# A helical minibinder against an Ermolyevavirinae phosphohydrolase

The starting design was a minibinder of 71 residues in three helices, and it had no dependable modelled position on its target, a phosphohydrolase from Ermolyevavirinae (possibly one domain of it). All structures and binding effects described here were computed, and none was measured.

Target sequence: MKIEKLEHLLTTAEQWAKDLHHGQTYAFGDDYFEAHIKEVEKTVIELTRSDSYTRTDRYLARIVALLHDAVEDTDCTIAEIQRTFGTRIAQCVMNLTKVDKESWESQWSRATRDPISLVGKKADIMVNLRVSLANNRVNLIEKYTTGLRYLSL

Starting binder: MSDLFRIFARYLIEYAEKVVDNLPDNREQFERLLRIVRAFQEEMRRRGDLSPEMDEAFDRIIERLEEALSR

Folding the sequences together gives this model.
Amino acid sequence: MKIEKLEHLLTTAEQWAKDLHHGQTYAFGDDYFEAHIKEVEKTVIELTRSDSYTRTDRYLARIVALLHDAVEDTDCTIAEIQRTFGTRIAQCVMNLTKVDKESWESQWSRATRDPISLVGKKADIMVNLRVSLANNRVNLIEKYTTGLRYLSL
Amino acid sequence: MSDLFRIFARYLIEYAEKVVDNLPDNREQFERLLRIVRAFQEEMRRRGDLSPEMDEAFDRIIERLEEALSR
Repeated sequence: MKIEKLEHLLTTAEQWAKDLHHGQTYAFGDDYFEAHIKEVEKTVIELTRSDSYTRTDRYLARIVALLHDAVEDTDCTIAEIQRTFGTRIAQCVMNLTKVDKESWESQWSRATRDPISLVGKKADIMVNLRVSLANNRVNLIEKYTTGLRYLSL
Repeated sequence: MSDLFRIFARYLIEYAEKVVDNLPDNREQFERLLRIVRAFQEEMRRRGDLSPEMDEAFDRIIERLEEALSR
């Protein structure tokens, strides 16, 4: 895929995430897009610096990071994502969307189905762990520390 | 990845120090924190990402938590 197409999709994903999460709040009442979504994107940038990721993979990881909560937390559907961003990005978002009554291990295992959803979940966990530490949320600290250990191979 | 992992290790150590030094005794909270800290130290050792300074910091917090739980 040409770099110009990837840059266009990235810009589109950022605008979608900003619009879809408008008015949502994260920990401490912070804006959800700025405090969580953008932080997850920044974290995948760091996690994908190694030579094992192609330039295309780095763009895909950022796009998936921006969209990772779109289906879970808004009216956005997997079909809408697939139509605009294609099948792989939609599948990665689906891998990251919680299924009702799913165990933590099942959720983490599903993320491993694609390297892009895997790195997206790692980033999501790291952002949430930082906030959980700042908020003294011991149950969440345990959850996200366990997830980081499960996935950080 | 190792830089982010080290940053979280530092945050976990600072959090554990705050809990032990400044919060009222809560056996359940101390037990859970001890499990978390031990597991994270073990994983960092396994990955080879643990500096001697950080390893000593983890050991100190574990000892303080064990001491608090022995009361």

## Helix 3 and the N-terminus

R60A, in binder helix 3, left predicted binding about the same. Removing this long, positive side chain did not settle the binder's position, and the edit was dropped.

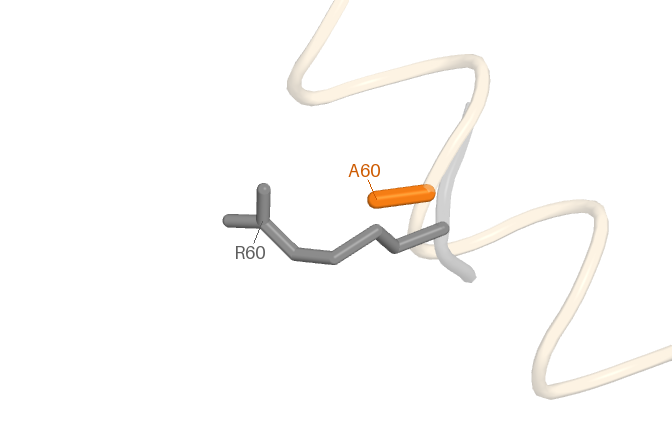
R60A, with no target residue near enough to draw; close-ups show old side chains in gray, new ones in orange and target residues in blue. In every panel, a dashed line is a polar contact in that particular model; the text goes by what most predictions agree on, which may be fewer bonds.

With M1L, the modelled interaction was essentially unchanged. Trading one greasy side chain for another at the tip of the chain left the placement uncertain, so Met1 stayed.

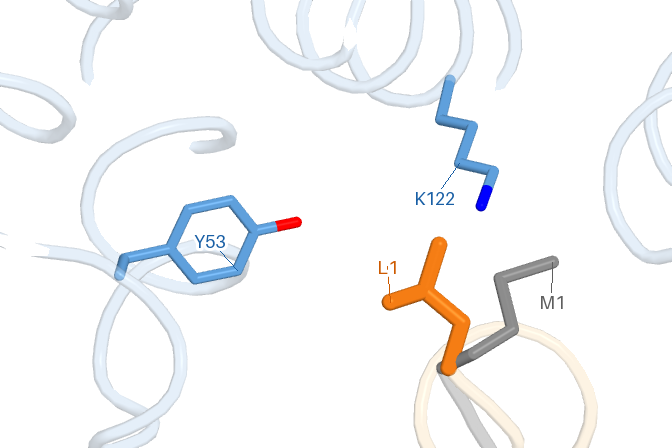
M1L near target Tyr53 and Lys122, with the old binder overlaid on the new pose.

## Helices 1 and 2

Y15F/I36L/E43R was predicted to impair binding. It removed a hydroxyl from helix 1, and reshaped a hydrophobic side chain and reversed a charge in helix 2. No reliable interface existed to explain the result.

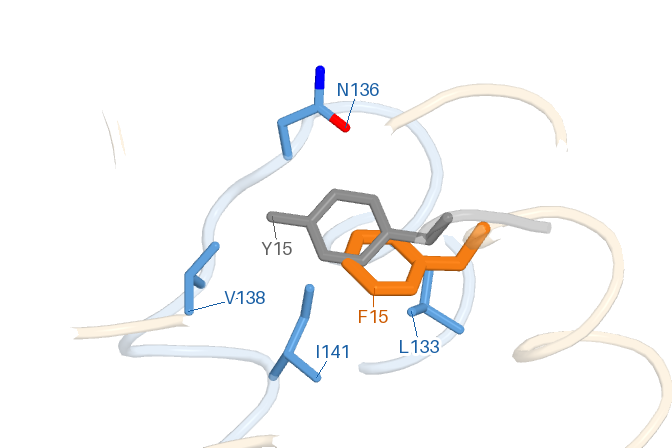
Y15F with target Leu133, Asn136, Val138 and Ile141.

L4W/Y15I/R35N gave a predicted loss. Helix 1 gained one aromatic ring and lost another, and helix 2 gave up a positive charge, but the binder remained too poorly placed to assign a cause.

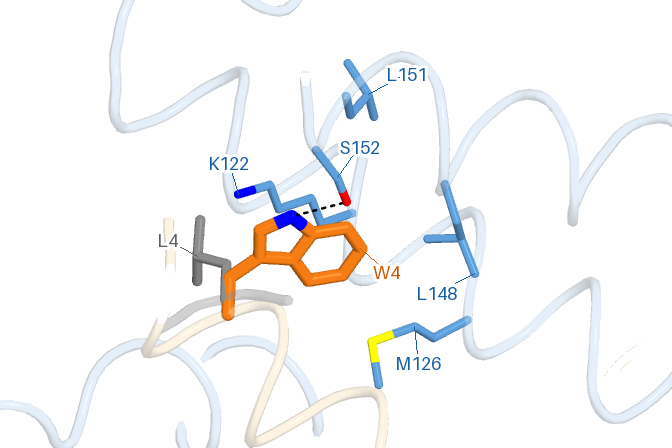
L4W among target Lys122, Met126, Leu148 and Ser152, with the old binder overlaid.

For Y11R/K18I/A39F, the predicted effect was negative. Moving a positive charge along helix 1 and adding a ring to helix 2 produced no trustworthy contacts, and the starting sequence was retained.

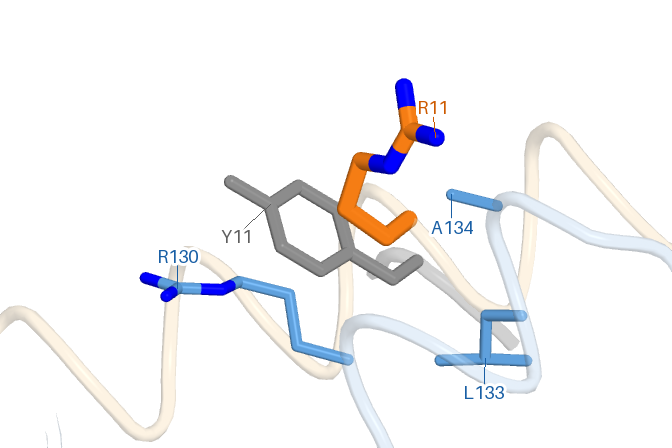
Y11R beside target Arg130, Leu133 and Ala134.

L4E made no appreciable predicted difference. An acid in place of leucine near the start of helix 1 did not by itself anchor the binder.

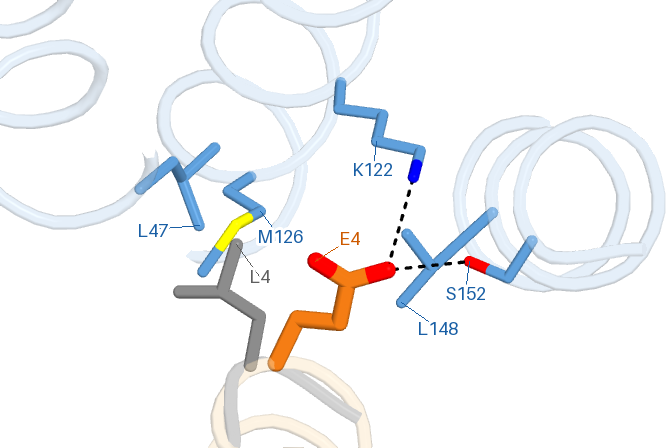
L4E with target Leu47, Lys122, Met126, Leu148 and Ser152, with the old binder overlaid.

L4E/A39D was predicted to improve binding and became the best design so far. The binder now sat in a defined position. Its Glu4 lay against target Met126, Leu148 and Lys122, forming a salt bridge with the lysine and a hydrogen bond to Ser152. Its Asp39, in helix 2, only grazed target Arg149. Since L4E alone had been neutral, A39D made the difference in this background, perhaps through charge attraction, although so light a contact explains little.

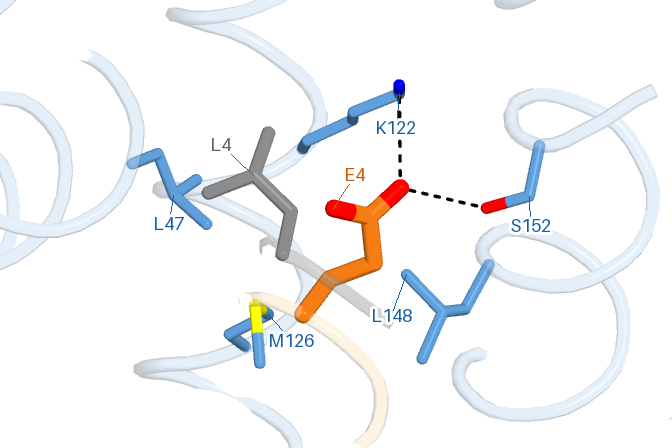
L4E in the L4E/A39D design, with target Lys122, Met126, Leu148 and Ser152 and the old binder overlaid.

With Y15Q/R32A/I36S, the modelled interaction became much weaker. Binder Tyr15 had rested on target Leu133 and hydrogen-bonded to Asn136. Binder Arg32 had lain along Val138, with a hydrogen bond to Asn139 and a salt bridge to Glu142, while binder Ile36 had covered Glu142 and Thr145. The defined pose vanished, probably because the smaller replacements gave up packing and polar pairing together.

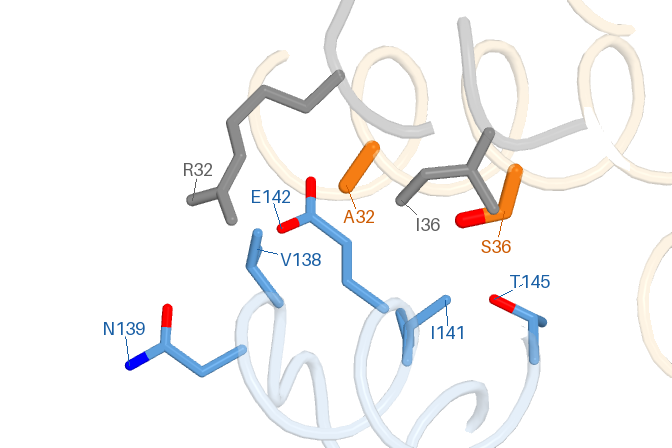
I36S and R32A opposite target Val138, Asn139, Ile141, Glu142 and Thr145.

## The contact face and its surroundings

E63K had little predicted effect and was not kept. Neither side chain at this helix 3 position touched the target consistently, which probably explains why a charge reversal was tolerated.

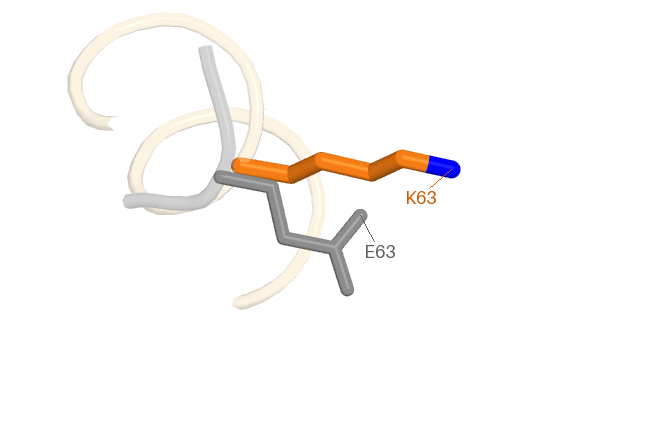
E63K, with no target residue close enough to show.

R10Q/Y11R made the binder less likely to bind, by the model, and its placement became uncertain. Binder Arg10 had formed a salt bridge with target Glu46, and binder Tyr11 had leaned on Met126 and Arg130. Glutamine cannot form that bridge, and an arginine might be repelled by Arg130; either could have contributed.

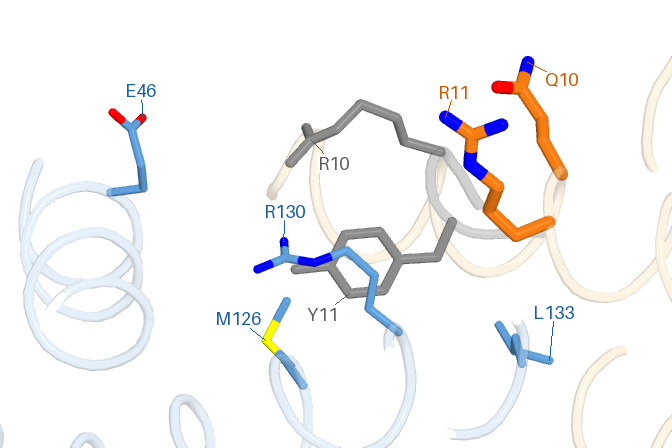
R10Q and Y11R with target Glu46, Met126, Arg130 and Leu133.

I36L/R47E brought a predicted loss. Binder Leu36 met target Glu142 and Thr145 as isoleucine had, whereas binder Glu47 only brushed Leu153, against which the arginine had rested. Binder Tyr15 gained contact with Ile141, and binder Glu43 with Leu153. An acid near the target's C-terminus or a poorer leucine fit could have been responsible, but the contacts do not decide it.

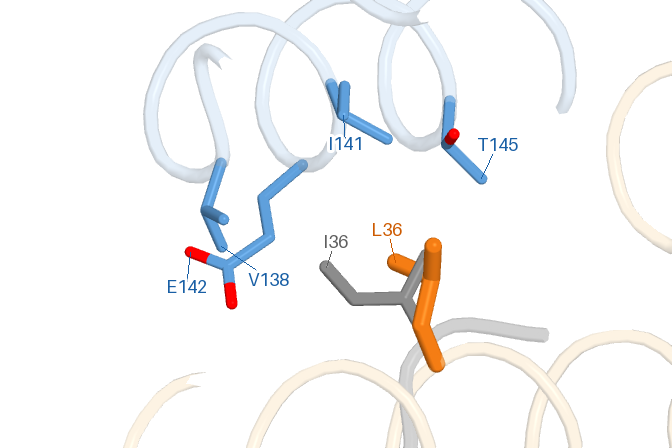
I36L with target Val138, Ile141, Glu142 and Thr145.

The predicted effect of F8L/L12S was strongly negative, and the binder no longer held a clear position. Its Phe8 had nestled against target Leu129, Thr145 and Leu148, and its Leu12 against Leu133. Shrinking both, and making one polar, probably left this hydrophobic surface poorly covered, though the edits could not be separated.

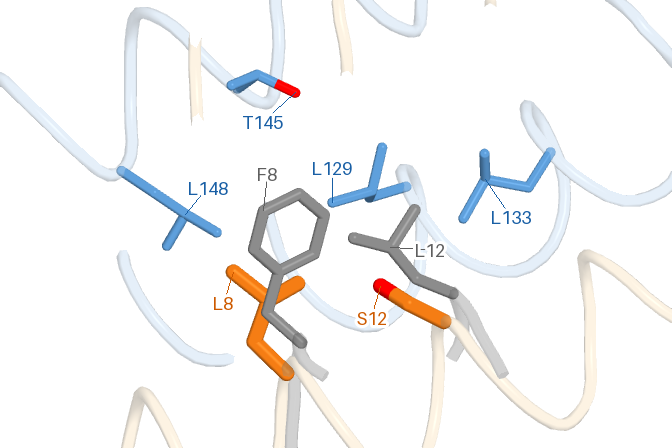
F8L and L12S facing target Leu129, Leu133, Thr145 and Leu148.

## The start of helix 1 and the central patch

M1G produced a large predicted gain and joined L4E/A39D in the best design so far. Methionine had made no lasting target contact, and glycine merely skimmed target Lys122. Binder Glu4 reached Leu47 but lost its hydrogen bond to Ser152; binder Leu33 met Leu133, and binder Glu43 stopped packing against Arg149. These changes hardly account for the size of the effect. Since leucine had been neutral in the starting design, shedding bulk may have let the helix end settle.

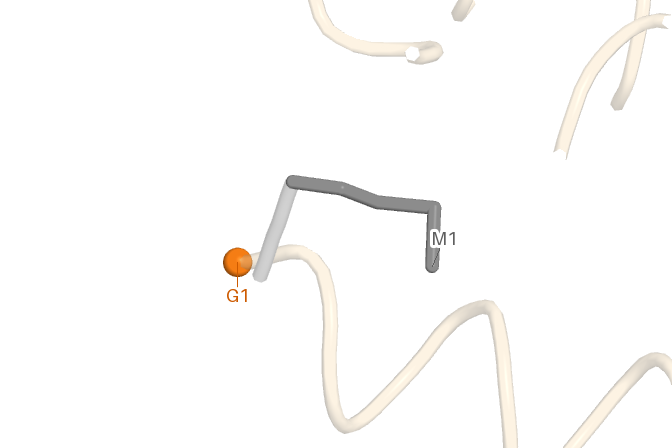
M1G with the old binder overlaid and no target residue near enough to draw.

Y11E was predicted to impair binding severely. The binder's new glutamate formed a salt bridge with target Arg130 but lost the tyrosine's contact with Met126. Binder Glu4 and Ile7 also left Leu47, and binder Arg10 lost its bridge to Glu46. New contacts, including binder Phe5 with Leu148 and Arg149, did not compensate. Position 11 appeared to need nonpolar surface more than a complementary charge.

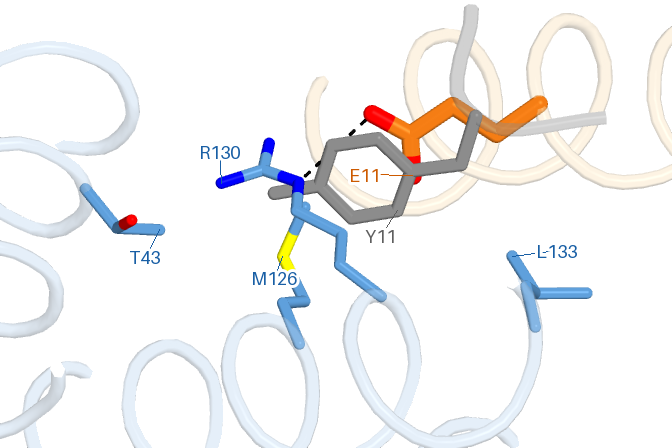
Y11E with target Thr43, Met126, Arg130 and Leu133.

E4N/Q29M/F40Y led to a large predicted loss, with a shifted pose. Binder Asn4 retained Met126 but lost Leu47, Leu148 and the Lys122 salt bridge. Binder Met29 only glanced off Asn136 and Val138, where glutamine had rested on the valine. Binder Tyr40 kept Thr145 but lost Leu148 and Arg149, and binder Ile7 came away from Glu46, Leu47 and Met126. The missing charge and a hydroxyl in a greasy site were both plausible causes.

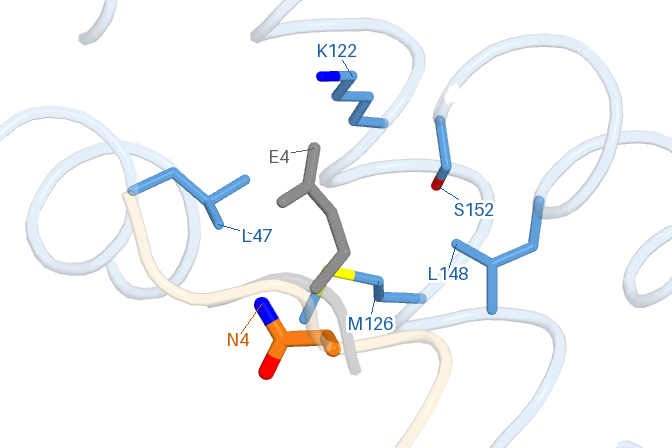
E4N with target Leu47, Lys122, Met126, Leu148 and Ser152.

With F8L/Y11L/E43F, the modelled interaction grew stronger, and the edits were kept. The pose shifted, taking binder position 8 from target Thr145 and Leu148 to Met126 and Arg130 while retaining Leu129. Binder Leu11 still lay against Arg130, and binder Phe5 picked up Met126. Binder Phe43 replaced a salt bridge to Arg149 with packing against Arg149 and Ser152. Binder Glu4 left Lys122 and Leu148 and approached the like-charged Glu46. Hydrophobic repacking probably outweighed those costs, but no single edit could be credited. Leu8 was thus tolerated in a design that kept Leu12.

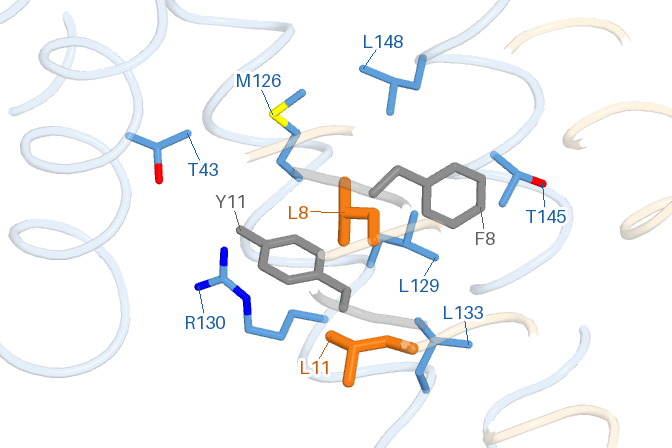
F8L and Y11L with target Met126, Leu129, Arg130, Thr145 and Leu148.

## What the target wants

The best design overall was M1G/L4E/F8L/Y11L/A39D/E43F, with a confidently modelled interface and far better predicted binding than the start.

Final binder: GSDEFRILARLLIEYAEKVVDNLPDNREQFERLLRIVRDFQEFMRRRGDLSPEMDEAFDRIIERLEEALSR

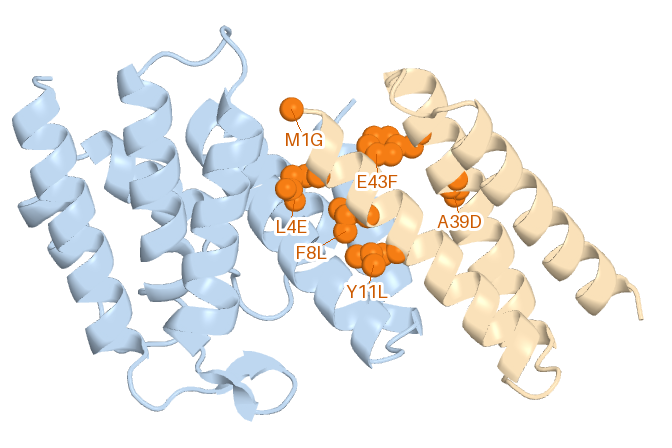
The final complex, with the target pale blue, the binder pale orange and side chains that differ from the start as orange spheres.

The predictions favored a hydrophobic face on binder helices 1 and 2. Phe5, Leu8, Ile36 and Phe40 covered target Met126, Leu129, Ile141, Thr145 and Leu148, while Leu11 and Phe43 lay against Arg130 and Arg149. Polar partners ringed that face: binder Glu4 ended up bridged to Arg130, Asp39 to Arg149 and Arg32 to Glu142, and the hydrogen-bonding ring of Tyr15 reached Asn136.

The predictions also favored glycine at position 1 and disfavored an acid at position 11, even one that formed a salt bridge. Designs that replaced Tyr15 or Ile36, trimmed Leu12 or Arg32, or put a hydroxyl on Phe40 all fared worse, although each carried other edits too. The changes tried in helix 3 mattered little.